Side-chain changes in a nanobody designed against a Paracoccus dehydratase

The target is a putative pterin-4-alpha-carbinolamine dehydratase from Paracoccus. The site on it combines a partly nonpolar helix face with neighboring loops rich in acidic residues.

Target sequence: MTLARQPITQGAHRLEPETLAARLAELPGWTLTPDGDAIRRIWRLRDFRQAAALANVVAWQAEAANHHPDIAFGWGHASVAFTTHSAKGVTLNDLIMAARLNLALPD

Starting nanobody: EVQLVESGGGLVQPGGSLTLSCAASGFTVSDYFMAWYRQAPGKKRELVAFIYISGMSFYMDSVKGRFTISRDNAKNSVYLQMNSLRAEDTAVYYCAAIDTFSRVRSWGQGTLVTVSS

All structures and outcomes here are computed rather than measured, so each verdict on binding is a prediction from a modeled interface. Numbering runs sequentially along each chain, not by an antibody scheme.

On the target, the helix presents Pro17, Glu18, Leu20, Ala21 and Leu24. Arg14 and Glu16 precede it, and a loop from Trp30 to Asp37 follows. Each variant is made from, and compared with, the best design so far, called the parent sequence.

1. Changing the nanobody's Phe58 to Ile, in CDR2, lowers predicted affinity. The Phe ring rests against target Glu16 and Pro17, where the helix begins. The variant has no reliable pose, but a branched aliphatic side chain may be a poor substitute for a flat ring against proline.

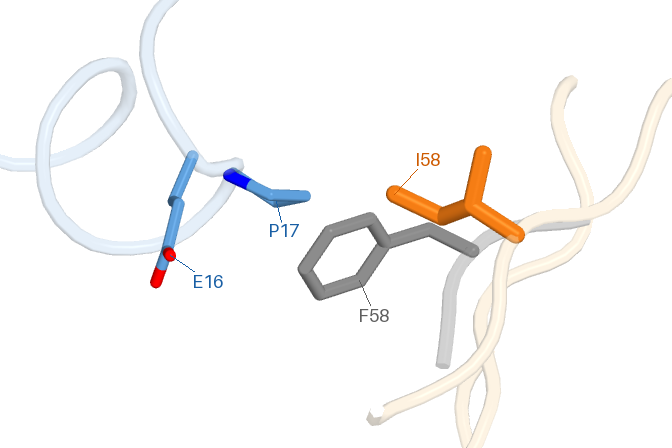
Nanobody Phe58 (gray) to Ile (orange), beside target Glu16 and Pro17 (blue). Here and below, any dashes link polar atoms that lie close in one sampled model; the text follows the consensus of the predictions, so the two can differ.

2. Tyr52 to Phe, also in CDR2, underperforms in silico. Tyr52 lies against Asp35 and Gly36 of the target loop. Only the hydroxyl is removed, which suggests that it matters beside this polar stretch, although the variant's pose is too uncertain to show how.

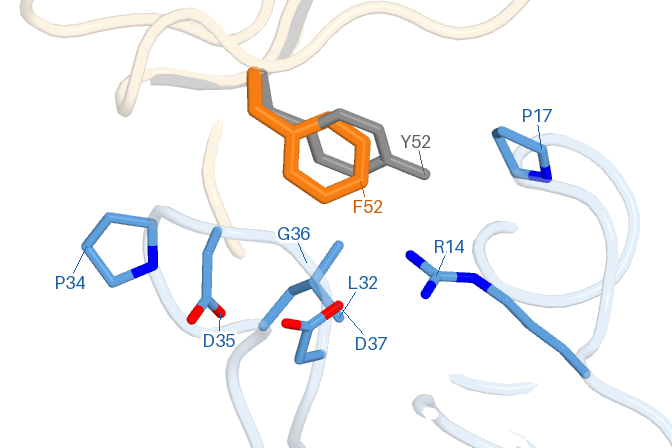
Tyr52 to Phe, overlaid on the parent pose, with target residues including Asp35, Gly36 and Asp37.

3. With Phe33 to Tyr in CDR1, predicted affinity is lower. Phe33 contacts the target's nonpolar Leu32 and Pro34. An added hydroxyl could crowd that patch or be buried without a partner, but there is no dependable model of the new contacts.

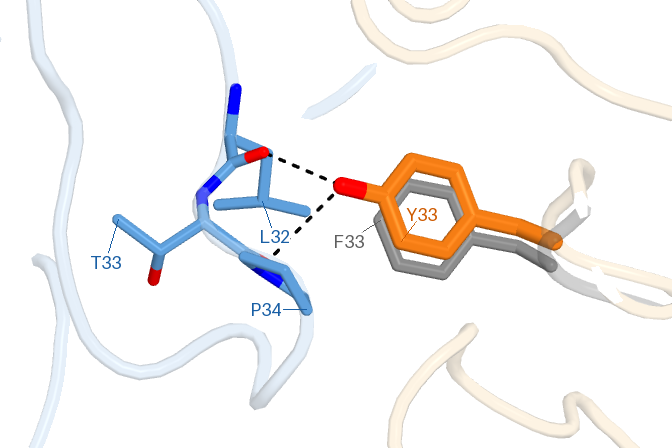
Phe33 to Tyr, next to target Leu32, Thr33 and Pro34.

4. The CDR2 change Phe58 to Arg underperforms the parent sequence in silico. Arg could in principle pair with target Glu16, but no convincing pose emerges. As with Ile, the likely cost is losing the ring that covers target Pro17.

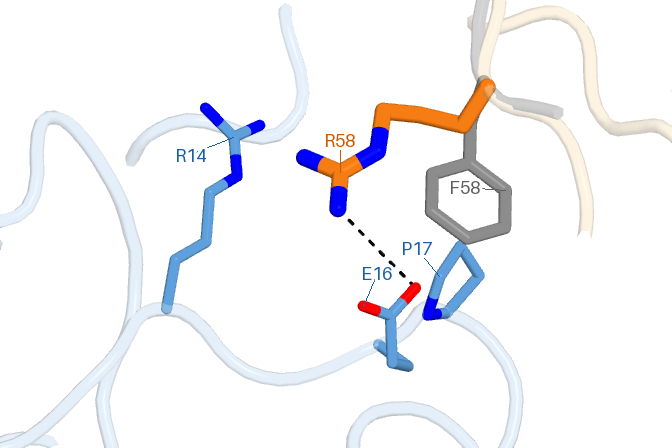
Phe58 to Arg, with target Arg14, Glu16 and Pro17.

5. In CDR3, Ser102 to Trp gives lower predicted affinity. The small Ser sits against Ala21 and Leu24 on the target helix. The variant cannot be placed with confidence, and a rigid indole may simply be too large for the space.

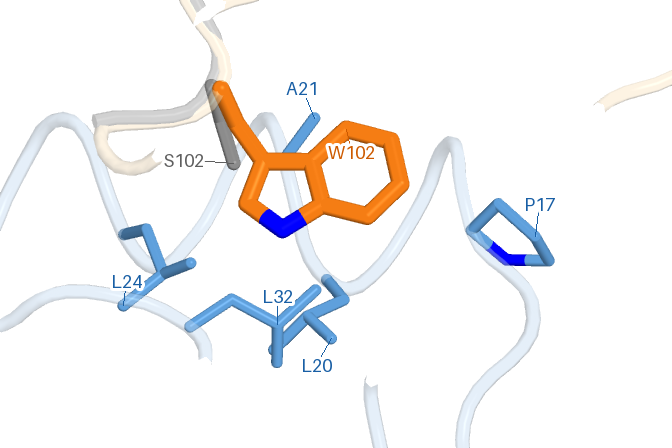
Ser102 to Trp, near target Pro17, Leu20, Ala21, Leu24 and Leu32.

6. Ser54 to Thr, in CDR2, underperforms in silico. Ser54 hydrogen-bonds to the backbone of target Pro34 through both its own backbone and its hydroxyl, and it touches Asp35. Thr keeps a hydroxyl, and without a trustworthy pose the loss is unexplained.

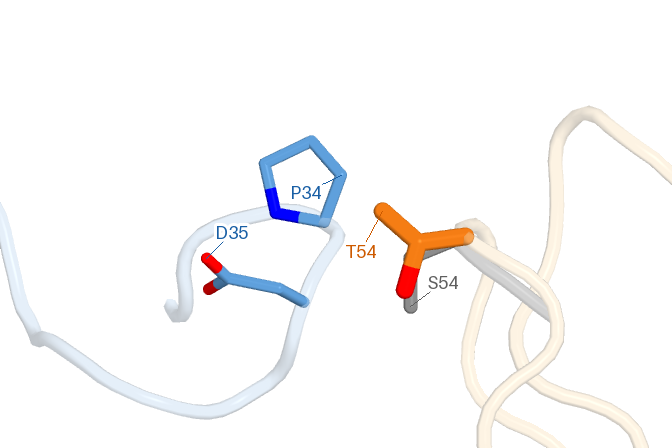
Ser54 to Thr, beside target Pro34 and Asp35.

7. When CDR2 takes the change Tyr52 to Gln, predicted affinity is lower. The new contacts are uncertain, but Gln offers polarity without a ring to lay against target Asp35 and Gly36. Together with the Phe result, this suggests that both parts of Tyr contribute.

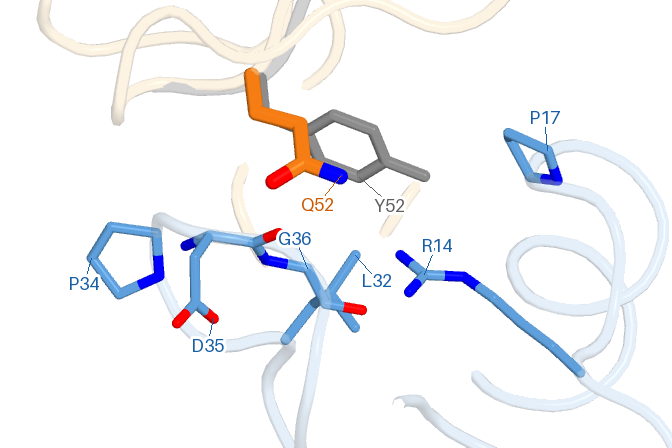
Tyr52 to Gln, superimposed on the parent pose, with target residues including Pro34, Asp35 and Gly36.

8. Met56 to Lys, in CDR2, outperforms the parent sequence in silico. Met only grazes target Asp35, whereas Lys hydrogen-bonds to that residue's backbone and forms a salt bridge with target Asp37. The new positive charge also comes near target Arg14, but pairing with the acidic loop apparently outweighs the repulsion. Lys56 joins the parent sequence.

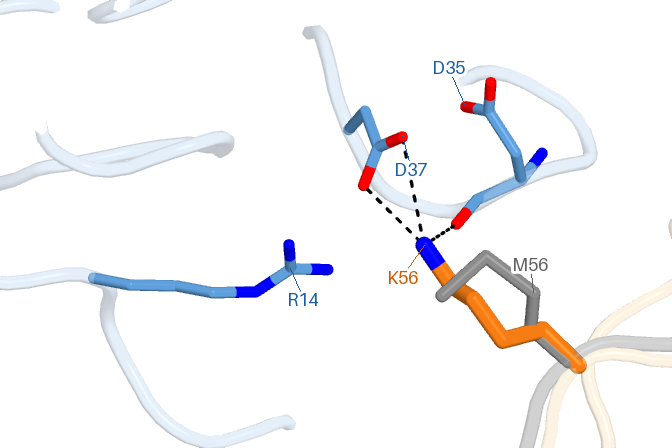
Met56 to Lys, among target Arg14, Asp35 and Asp37.

9. For Phe101 to Asn, in CDR3, predicted affinity is lower. In the current parent sequence, Phe101 leans on target Gly29 and Thr31, while Asn makes only glancing contact with Leu24, Trp30 and Thr31. The amide seems to offer little in exchange for the ring.

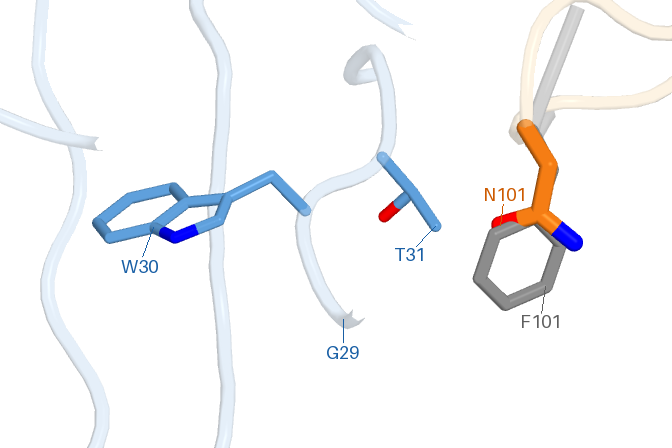
Phe101 to Asn, alongside target Gly29, Trp30 and Thr31.

10. At the same position, Phe101 to Thr gives higher predicted affinity. Thr merely brushes target Leu24 and Thr31, the ring's contact with Gly29 is gone, and the nanobody's Thr100 stops packing against target Thr31. The contacts do not explain the gain, or why Thr and Asn differ. Thr101 is carried forward with Lys56.

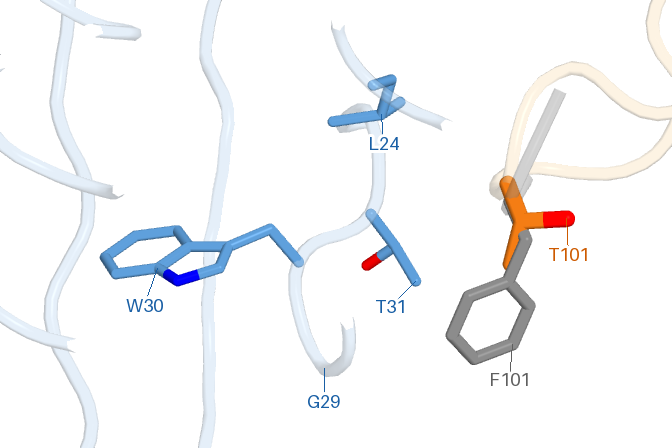
Phe101 to Thr, with target Leu24, Gly29, Trp30 and Thr31.

11. Tyr52 to His, in CDR2, underperforms by a wide margin in silico and yields no reliable pose. His is both aromatic and polar, but it is shorter than Tyr. The fit against target Asp35 and Gly36 may therefore depend on the full reach of a ring tipped with a hydroxyl.

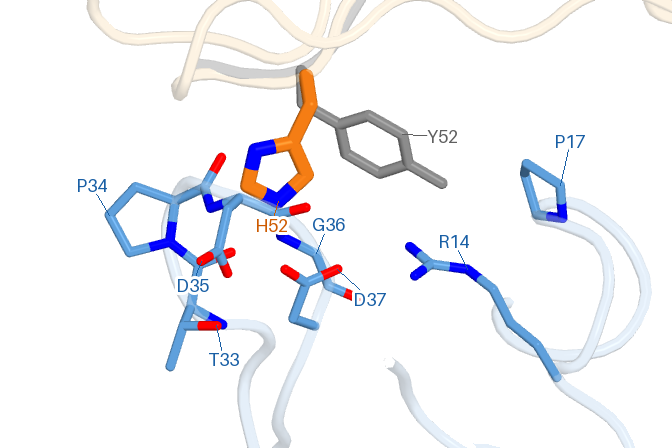
Tyr52 to His, placed on the parent pose, with target residues including Asp35, Gly36 and Asp37.

12. With Ser102 to Leu in CDR3, predicted affinity is much higher. In this parent sequence Ser contacts only target Ala21, whereas Leu nestles among Leu20, Ala21, Leu24 and Leu32. The nanobody's Thr100 also regains its packing against target Thr31. Leu appears to fill a hydrophobic hollow between helix and loop, for which Ser is too small and Trp presumably too bulky. Leu102 enters the parent sequence.

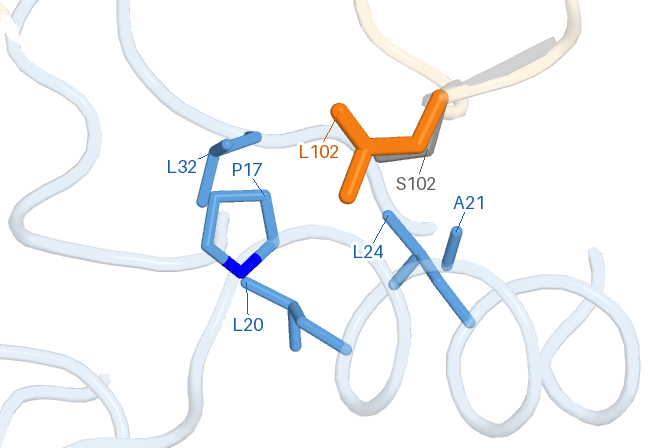
Ser102 to Leu, near target Pro17, Leu20, Ala21, Leu24 and Leu32.

13. Ser54 to Ile, in CDR2, leaves predicted affinity about the same. The backbone hydrogen bond to target Pro34 and the contact with Asp35 persist. Ile adds packing against Pro34, and nanobody Tyr52 reaches target Leu32, with no net benefit. Since Ile is branched like Thr, branching alone does not explain the earlier Thr result, which comes from a different parent sequence. Ser54 stays.

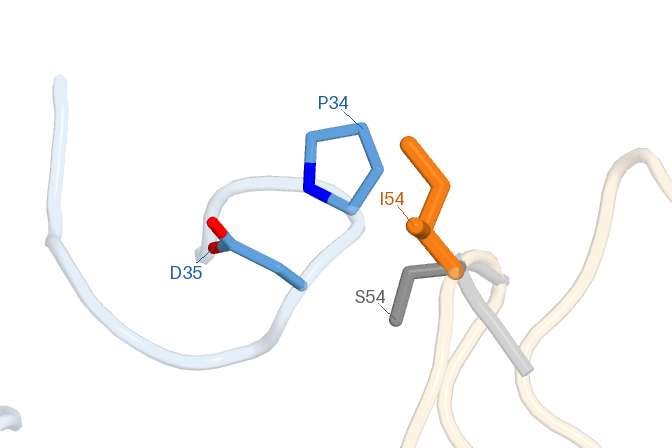
Ser54 to Ile, beside target Pro34 and Asp35.

14. The CDR1 change Phe33 to Asn underperforms in silico. Phe covers target Leu32 and Pro34, but Asn holds no lasting contact, probably because it is too short and polar for this patch. Nanobody Tyr52 picks up a contact with Leu32 without making up the difference.

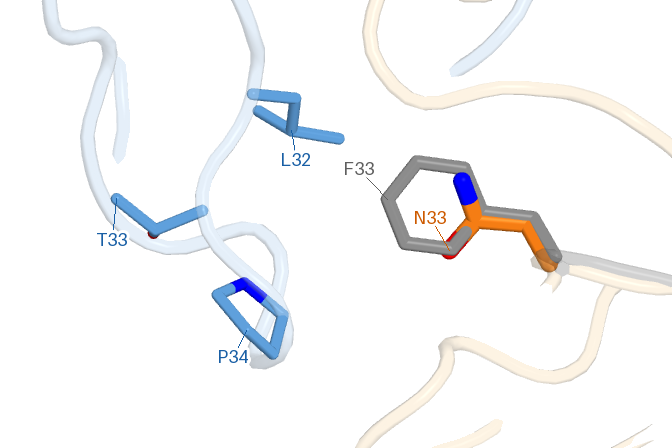
Phe33 to Asn, next to target Leu32, Thr33 and Pro34.

15. Changing Phe33 to Val makes predicted affinity much lower. Val also loses touch with target Leu32 and Pro34, and nanobody Phe58 comes away from target Glu16. New contacts from nanobody Tyr52 to Leu32, and from nanobody Ser54 to Pro34, do not compensate. Being nonpolar seems insufficient here without the ring's reach.

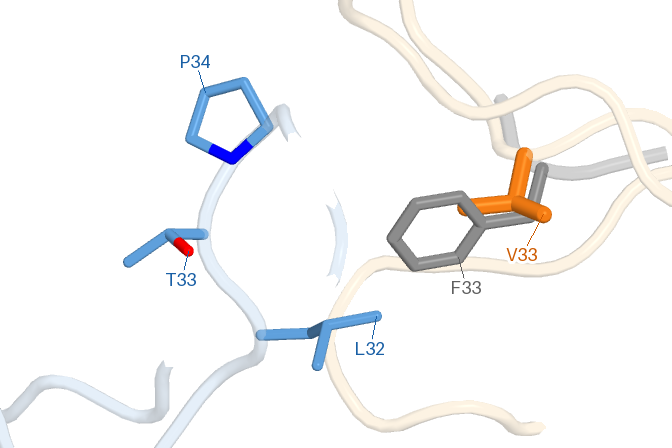
Phe33 to Val, with target Leu32, Thr33 and Pro34.

16. Thr100 to Ser, in CDR3, roughly ties with the parent sequence in silico. Both residues rest against target Thr31 and share a backbone-to-backbone hydrogen bond with target Leu32, so the methyl group appears to add little. Thr100 is kept.

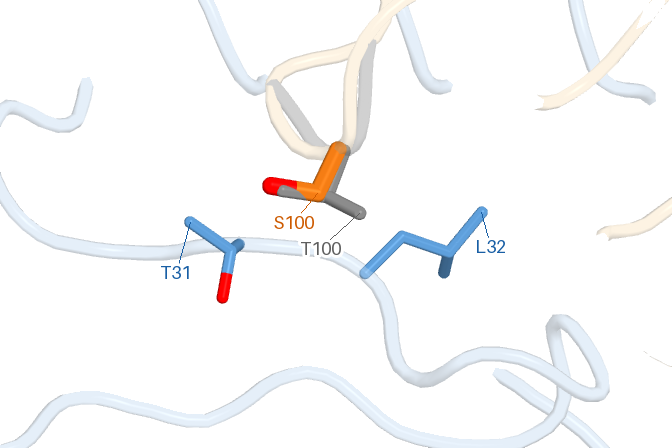
Thr100 to Ser, alongside target Thr31 and Leu32.

The best design overall carries Met56 to Lys, Phe101 to Thr and Ser102 to Leu. Its predicted affinity is much higher than the starting nanobody's, and its interface is modeled with confidence.

Final nanobody: EVQLVESGGGLVQPGGSLTLSCAASGFTVSDYFMAWYRQAPGKKRELVAFIYISGKSFYMDSVKGRFTISRDNAKNSVYLQMNSLRAEDTAVYYCAAIDTTLRVRSWGQGTLVTVSS

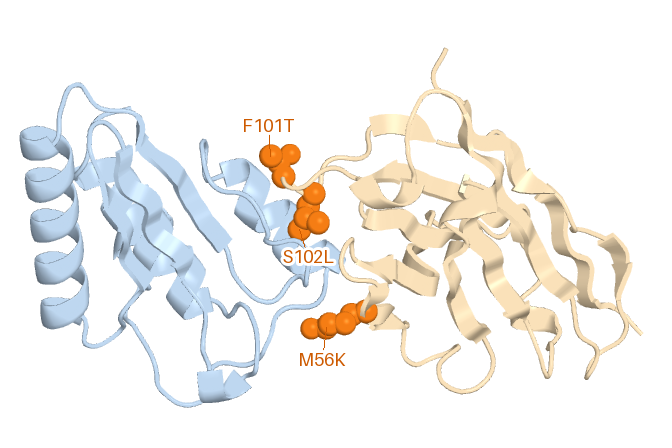
The final complex, with the target in pale blue, the nanobody in pale orange and the side chains that differ from the start as orange spheres.

Against this target, the predictions favor well-sized hydrophobic side chains and a positive charge beside the acidic loop. That means Leu at nanobody position 102, facing the target's leucine cluster, and Lys at 56, facing target Asp35 and Asp37. They also favor particular aromatics on the nanobody: Phe33 on target Leu32 and Pro34, Tyr52 on target Asp35 and Gly36, and Phe58 on target Glu16 and Pro17. Nanobody Leu47 and Phe50 contact Pro17 too, but are untested.

Nanobody positions 53, 54 and 100 hold the target loop through backbone hydrogen bonds, and the models tolerate Ile at 54 and Ser at 100. At 101 they prefer Thr to Phe, and Phe to Asn, for unclear reasons. They argue against shrinking Phe33 or giving it a hydroxyl, replacing Tyr52 even with a similar ring, removing the ring at 58, placing Trp at 102 and, at least in the starting sequence, using Thr at 54.